The target is the single-stranded DNA-binding protein of Fructobacillus fructosus.

Target sequence: MINRVVLTGRLTKDVEVRYTQSGVAVGSFNLAVQRPFKDANGERESDFINAVIWRKAAENFANFTGKGALVAIEGRLQTRN

Starting nanobody, numbered sequentially along the chain: QVKLEESGGGLVQAGRSLRLSCAASEHSFSIYPMGWFRQAPGKERESVAVINLLEGSTSYADSVKGRFTISRDNAKKTLYLQMNSLKPEDTAVYYCAAEYLDGGIQFSWGQGTQVTVSS

Folding the sequences together gives this model.
Amino acid sequence: MINRVVLTGRLTKDVEVRYTQSGVAVGSFNLAVQRPFKDANGERESDFINAVIWRKAAENFANFTGKGALVAIEGRLQTRN
Amino acid sequence: QVKLEESGGGLVQAGRSLRLSCAASEHSFSIYPMGWFRQAPGKERESVAVINLLEGSTSYADSVKGRFTISRDNAKKTLYLQMNSLKPEDTAVYYCAAEYLDGGIQFSWGQGTQVTVSS
Repeated sequence: MINRVVLTGRLTKDVEVRYTQSGVAVGSFNLAVQRPFKDANGERESDFINAVIWRKAAENFANFTGKGALVAIEGRLQTRN
Repeated sequence: QVKLEESGGGLVQAGRSLRLSCAASEHSFSIYPMGWFRQAPGKERESVAVINLLEGSTSYADSVKGRFTISRDNAKKTLYLQMNSLKPEDTAVYYCAAEYLDGGIQFSWGQGTQVTVSS
């Protein structure tokens, strides 16, 4: 089944990297994605998307980026409670 | 896949300058965020300077701000790091890296170039 998300947005904070008990890197971040339209006040709102990145890519992404950085991501949409 | 090759490293006296180059094999060079990283013996690899996306914004590690400048030449498909006022603490292997999307977030790394700063 097709499940693919491609977004460009700005990090709201530095990527948070943690390690599992088995040593796997897990990076957590939040992405502000500006909407293409203005609201009633003439302002463009943003959607704030939580994302997770794994393994070596997590460490690399964290080292490449920081709060406020404009980034592009590609991944899968996943729901969580 | 982006292939990257660094050059310009060497032995240099403190206070002097070096310019590192990174040649990229990809035709769409200007659309990748790219950066310079370094790793000193016994230390973890750290970010030195990054150019983000097409807007061309740059960021620097605090330890190099005001001394190092990252730039790109799109026509030559080359990333540069101008390193001024070099210090012995800048001694490391310097790596060029690029981030691109290909079935996820992917990274390419060069093989590195040694920079040694003597006091």

All structures and binding effects described here are computed predictions, and none has been measured.

The first candidate, Val50Thr/Leu101Val/Ile105Leu/Phe107Leu, is predicted to bind much more weakly than the starting design, our initial incumbent. Originally, the binder's Val50 and Phe107 meet the target's helix around Phe64, Leu101 lies along the target's Ala72, Ile73 and Glu74, and Ile105 rests on its Ile53, Phe61 and Ile73. The variant has no reliable pose. Disturbing so much nonpolar packing is a plausible cause, but no single edit can be blamed.

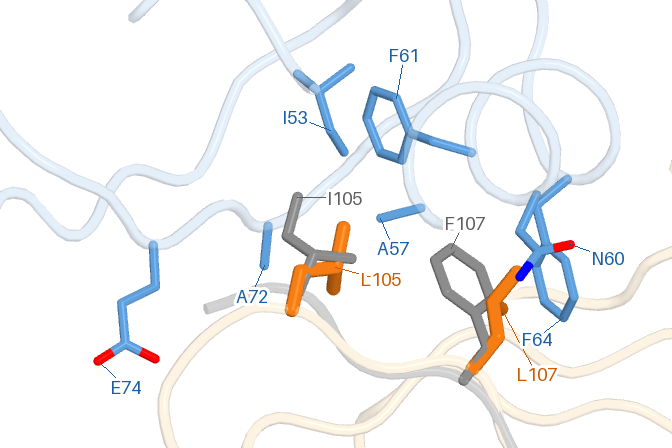
Ile105Leu and Phe107Leu laid onto the incumbent's pose near target Ile53, Phe61 and Phe64, with old side chains gray, new ones orange and target residues blue. These views use one predicted model apiece and draw its polar contacts as dashes; only those that persist from model to model count as bonds in the text.

Glu55Gln comes out far behind in the prediction. The binder's Glu55, in CDR2, forms a salt bridge with the target's Arg10 and leans on its Leu70. Glutamine is nearly the same size but neutral, and the model can no longer place the nanobody with confidence. That points to the negative charge as the important feature.

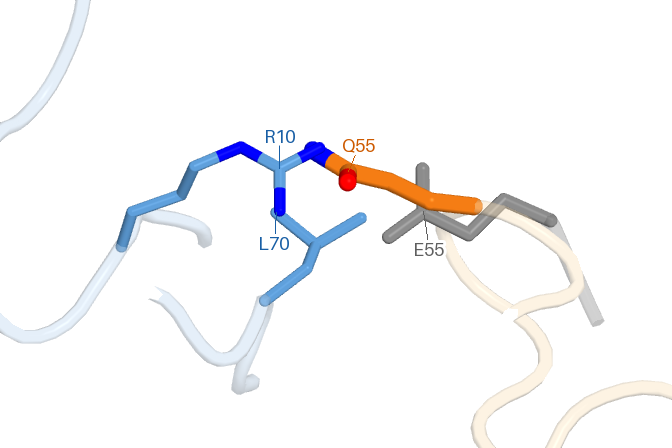
Glu55Gln overlaid on the incumbent's pose beside target Arg10 and Leu70.

With Leu101Ala, the nanobody is predicted to bind far more weakly. Leucine at this CDR3 position covers the target's strand from Ala72 to Glu74, whereas alanine offers only a methyl group. No dependable pose remains, and the likely reason is the loss of buried hydrophobic surface.

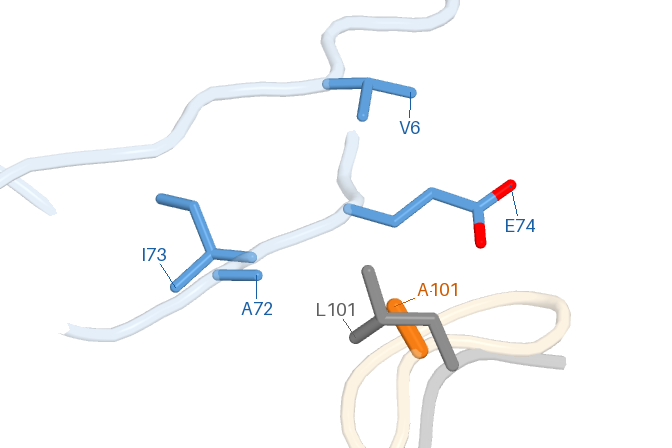
Leu101Ala with target Val6, Ala72, Ile73 and Glu74.

Next is Pro33Val/Gly104Leu, which falls well behind in the prediction. The binder's Pro33 only grazes target Phe64, while the backbone of its Gly104 hydrogen-bonds to target Glu74. Leucine could in principle keep a backbone bond, but it adds bulk and restricts how the loop can bend. The resulting pose is uncertain, and either edit could be responsible.

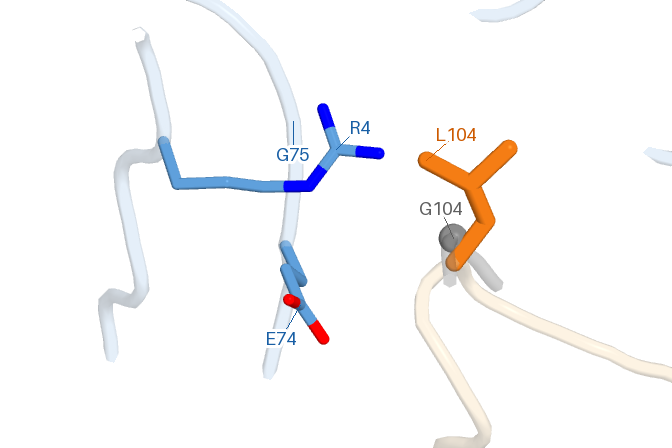
Gly104Leu near target Arg4, Glu74 and Gly75.

Ala97Thr/Gly104Tyr is predicted to bind much more weakly than the incumbent. The binder's small Ala97 sits against target Phe64, where a branched, polar threonine may fit poorly. Tyrosine puts a large ring on the CDR3 residue whose backbone bonds to target Glu74. Crowding at either site is possible, but there is no trustworthy pose to check.

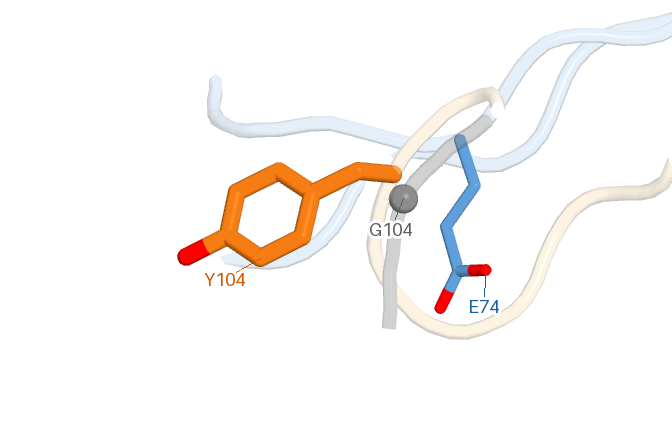
Gly104Tyr placed on the incumbent's pose next to target Glu74.

The prediction puts Gly35Asn/Leu101Ile/Asp102Tyr/Phe107Ser far behind. In the incumbent, Gly35 and Asp102 only brush the target, at Phe64 and Glu74 respectively. Leu101 packs on the target's strand, and Phe107 spreads across its helix at Ala57, Asn60, Phe61 and Phe64. Serine could not cover that face, and isoleucine changes the shape offered to the strand. These are only suspects, since the edits come together and the binding mode is unresolved.

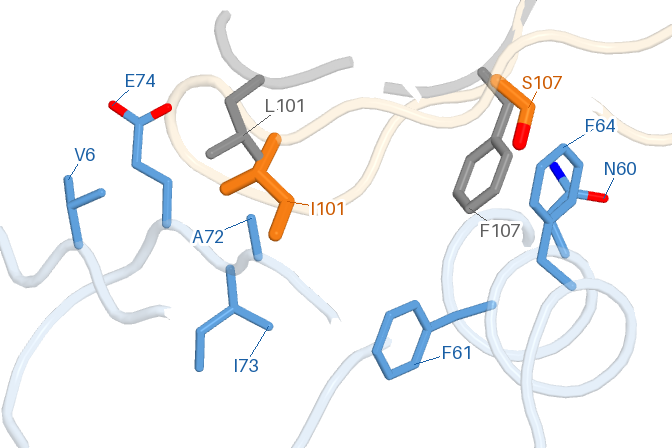
Leu101Ile and Phe107Ser superimposed on the incumbent's pose, with target Phe61, Phe64 and Ala72 to Glu74.

Asp102Gly/Gly103Arg is also predicted to bind far more weakly. The binder's Asp102 makes little contact, but Gly103 uses its backbone to hydrogen-bond with target Glu74. Arginine might seem a natural partner for that glutamate, yet no convincing complex emerges. Moving the glycine by one position may change the loop's preferred shape.

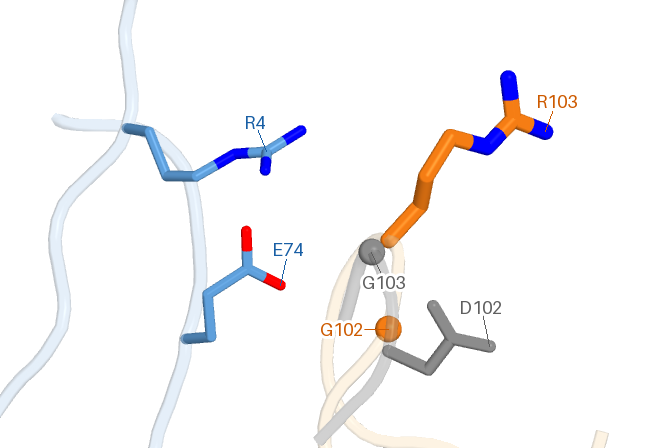
Gly103Arg and Asp102Gly near target Arg4 and Glu74.

Asn52Ser comes out behind in the prediction, by a clear though less severe margin. This CDR2 asparagine has only glancing contact with the target's Ala69 and Leu70, yet the shorter serine leaves the pose in doubt. Those contacts alone do not explain the loss.

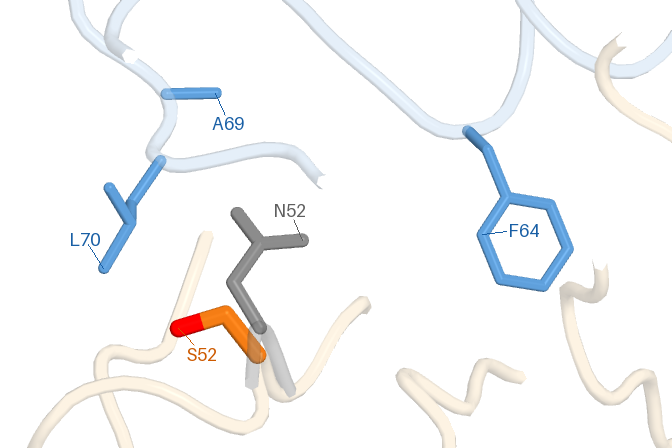
Asn52Ser laid onto the incumbent's pose near target Phe64, Ala69 and Leu70.

For Gly35Phe/Phe107Tyr, the prediction is much weaker binding. A ring replaces the binder's glycine at the edge of target Phe64, where space may be limited. Meanwhile, the binder ring lying on the target's helix gains a hydroxyl, which is costly to bury without a partner. No reliable pose is available to distinguish these explanations.

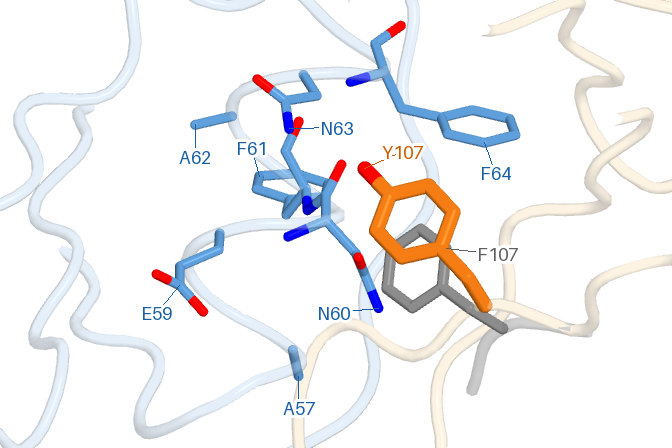
Phe107Tyr overlaid on the incumbent's pose against target Ala57, Asn60, Phe61 and Phe64.

Leu53Arg/Gly103Tyr/Gly104Leu/Phe107Val lands far behind in the prediction. The binder's Leu53, in light contact with target Leu70 and Ala72, becomes charged. Both glycines that bond to target Glu74 acquire bulky side chains, and the ring on the target's helix shrinks to valine. Any of these could account for the lack of a settled pose.

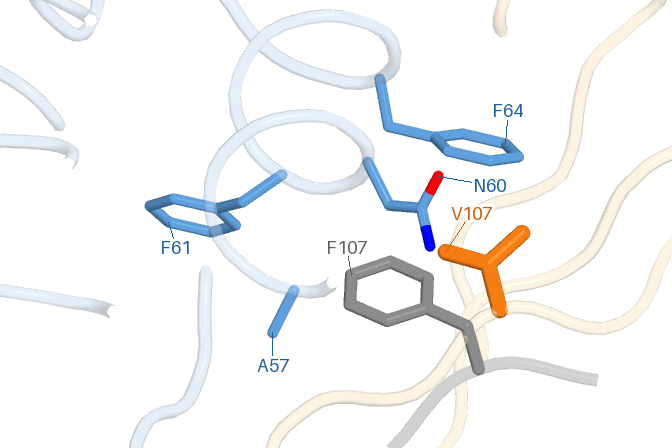
Phe107Val with target Ala57, Asn60, Phe61 and Phe64.

Pro33Gln is predicted to bind much more tightly and becomes the incumbent. Where proline only skimmed target Phe64, glutamine packs against it, and the binder's neighbouring Tyr32 gains contact with target Ala72. Glutamine has a polar tip, but its methylenes and flat amide can lie against an aromatic ring. The longer reach probably helps, and removing proline's backbone constraint may also let CDR1 settle closer.

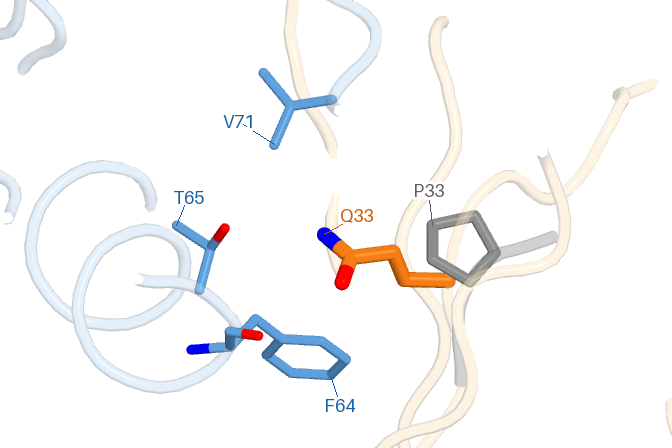
Pro33Gln near target Phe64, Thr65 and Val71.

Val50Leu comes out about level with the incumbent in the prediction and is not kept. Valine and leucine at this CDR2 position both pack against target Phe64. The site apparently accommodates either aliphatic side chain, with no evident return on the extra carbon.

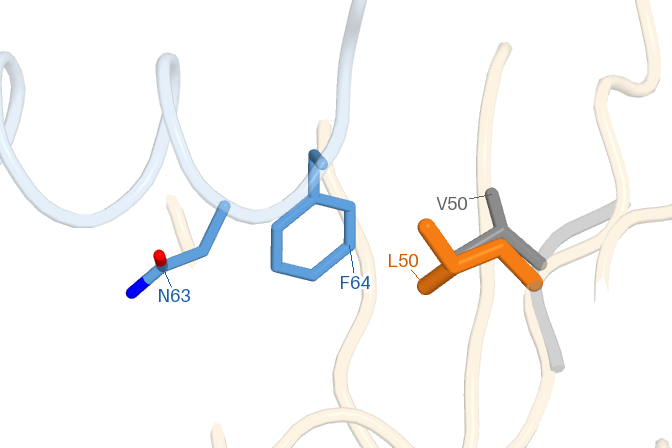
Val50Leu beside target Asn63 and Phe64.

Glu55Asp/Glu99Tyr comes out clearly ahead in the prediction, and both edits carry forward. The binder's Asp55 retains the salt bridge to target Arg10 and the contact with Leu70, so a shorter acid can still reach. At binder position 99, glutamate lay against target Phe61 and Phe64, an awkward setting for a charge. Tyrosine packs on the target's Phe61 and Ala72 and hydrogen-bonds to the Ala72 backbone. That makes it the likelier source of the gain, although neither edit is tested alone.

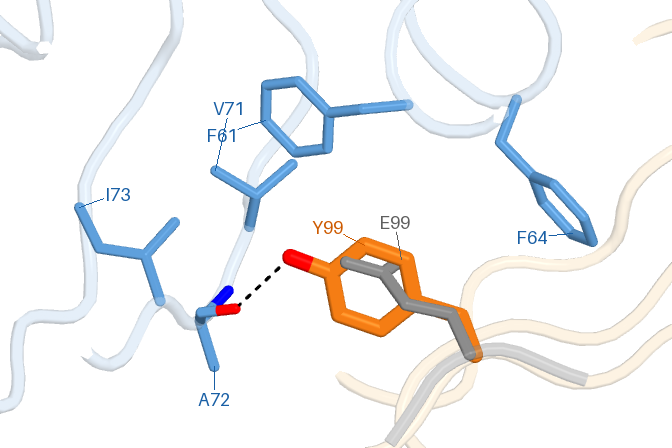
Glu99Tyr among target Phe61, Phe64, Val71, Ala72 and Ile73.

Leu101Val, now on its own, is predicted to bind much more weakly. Valine still touches the target's Ile73 and Glu74 but no longer reaches Ala72. Taken with the alanine result, this suggests that being hydrophobic is not enough here: the side chain also needs leucine's length to span the strand.

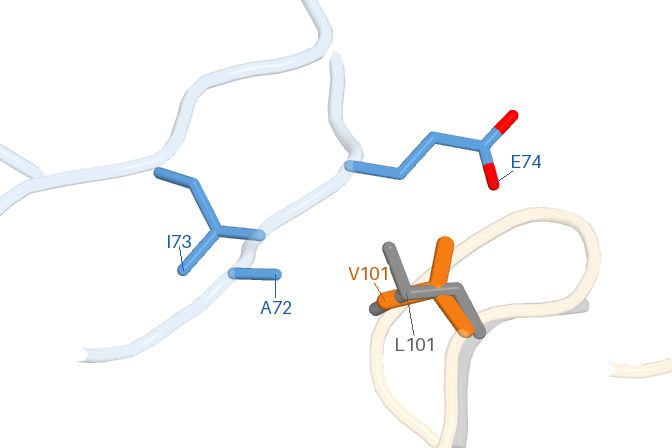
Leu101Val against target Ala72, Ile73 and Glu74.

Ile105Ala leaves predicted binding essentially unchanged, and the incumbent stays. The binder's isoleucine packs against target Ile53, Phe61 and Ile73, while alanine merely brushes Ile53 and Glu74. The contacts do not explain why giving up this packing costs so little. A residue can look well seated in a model and still be replaceable.

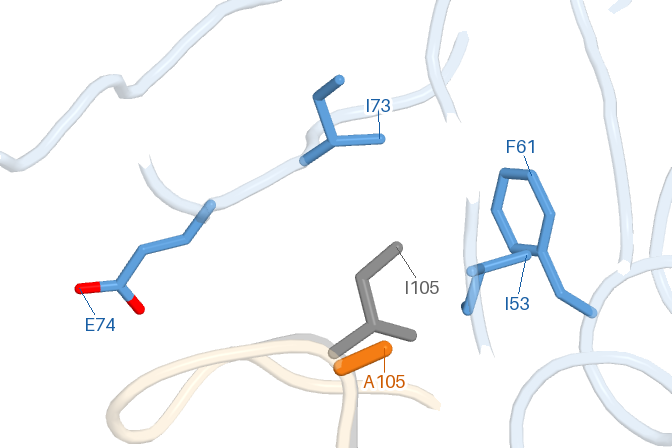
Ile105Ala with target Ile53, Phe61, Ile73 and Glu74.

Gly35Trp/Ala97Ser/Tyr99Leu/Gly104Pro comes out far behind in the prediction. The binder's Gly35 and Ala97 both border target Phe64, and one becomes very large while the other turns polar. Leucine cannot reproduce Tyr99's side-chain hydrogen bonding, and proline removes the backbone NH from a residue that bonds to target Glu74. The pose is unreliable, and the damage cannot be apportioned.

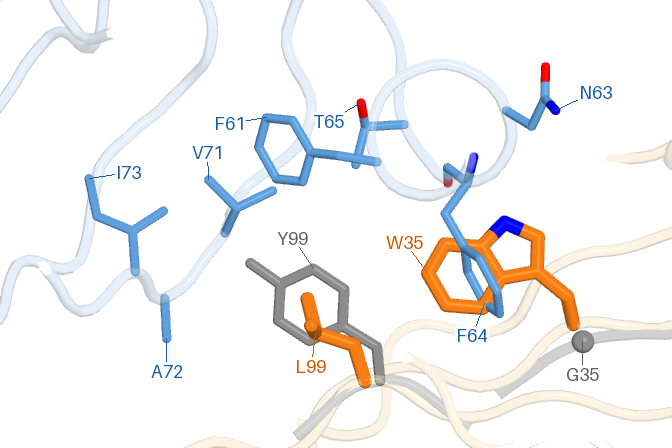
Tyr99Leu and Gly35Trp placed on the incumbent's pose near target Phe61, Phe64 and Ala72.

Ser30Arg/Met34Ile/Val50Leu/Gln106Gly is predicted to bind more tightly, by a clear margin, and takes over as the incumbent. Binder positions 30 and 106 have no lasting target contact before or after, and Ile34 gives up methionine's faint touch on target Phe64. Leu50 packs on Phe64 as valine did, an edit that was neutral alone in an earlier design. Elsewhere, the binder's Leu54 gains contact with target Ala72, while Gly104 loses its hydrogen bond to target Glu74. The benefit may come indirectly from the loops shifting, and no one edit can take the credit.

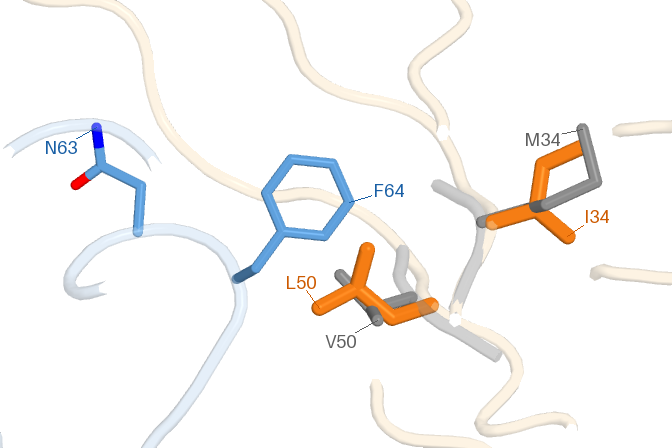
Val50Leu and Met34Ile near target Asn63 and Phe64.

With Tyr99Asn, the design drops far behind in the prediction. In the incumbent, Tyr99 packs against target Phe61 and Phe64 and hydrogen-bonds to the backbone of target Ala72. Asparagine can form hydrogen bonds too, but it is probably too short to reach that partner or cover the rings. No credible pose is found.

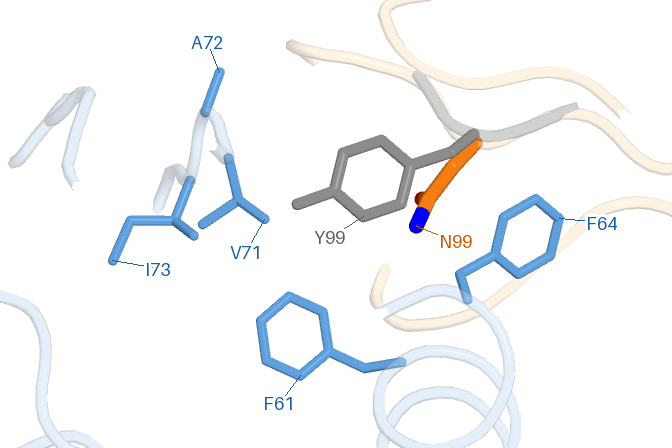
Tyr99Asn laid onto the incumbent's pose among target Phe61, Phe64 and Ala72.

The best design overall carries Ser30Arg/Pro33Gln/Met34Ile/Val50Leu/Glu55Asp/Glu99Tyr/Gln106Gly. It is predicted to bind much more tightly than the starting nanobody, and its interface is modelled with confidence.

Its sequence: QVKLEESGGGLVQAGRSLRLSCAASEHSFRIYQIGWFRQAPGKERESVALINLLDGSTSYADSVKGRFTISRDNAKKTLYLQMNSLKPEDTAVYYCAAYYLDGGIGFSWGQGTQVTVSS

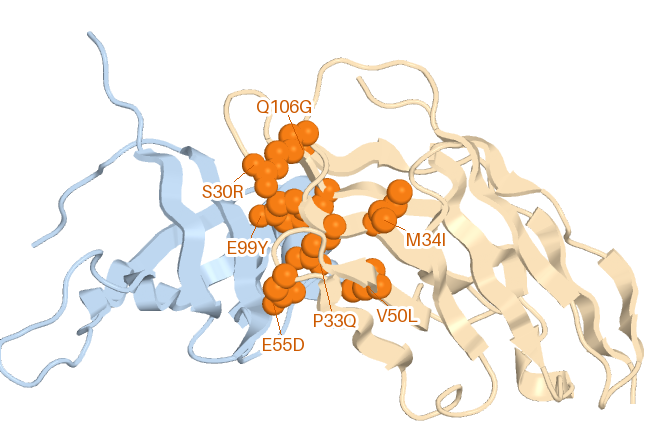
The whole final complex, with the target pale blue, the binder pale orange and side chains that differ from the start as orange spheres.

What the predictions favor against this target is close, largely nonpolar coverage of its helix around Phe61 and Phe64 and its strand from Leu70 to Glu74. The binder surrounds target Phe64 with Gln33, Phe37, Leu50, Ala97, Tyr99, Phe107 and Trp109. Glutamine is strongly preferred to proline at binder position 33, while position 50 takes valine or leucine. Tyrosine suits position 99, where it links packing on the helix to a hydrogen bond with the strand's backbone.

Along that strand, the predictions favor a full-length leucine at binder position 101, with Tyr32 and Leu54 also packing on target Ala72. They favor an acid at binder position 55, facing target Arg10, and asparagine over serine at position 52, which in the best design hydrogen-bonds to the backbone of target Leu70. The binder's Gly103 maintains the backbone bond to target Glu74, whereas its Ile105 can shrink to alanine at little predicted cost.

The clearest things to avoid are neutralizing binder position 55, shortening Leu101 and putting a small polar residue at 99. Every candidate that replaces the binder's Gly35, Ala97, Gly103, Gly104 or Phe107 also comes out far behind in the prediction. Those edits always come with others, so keeping these residues is a sensible precaution rather than a demonstrated requirement.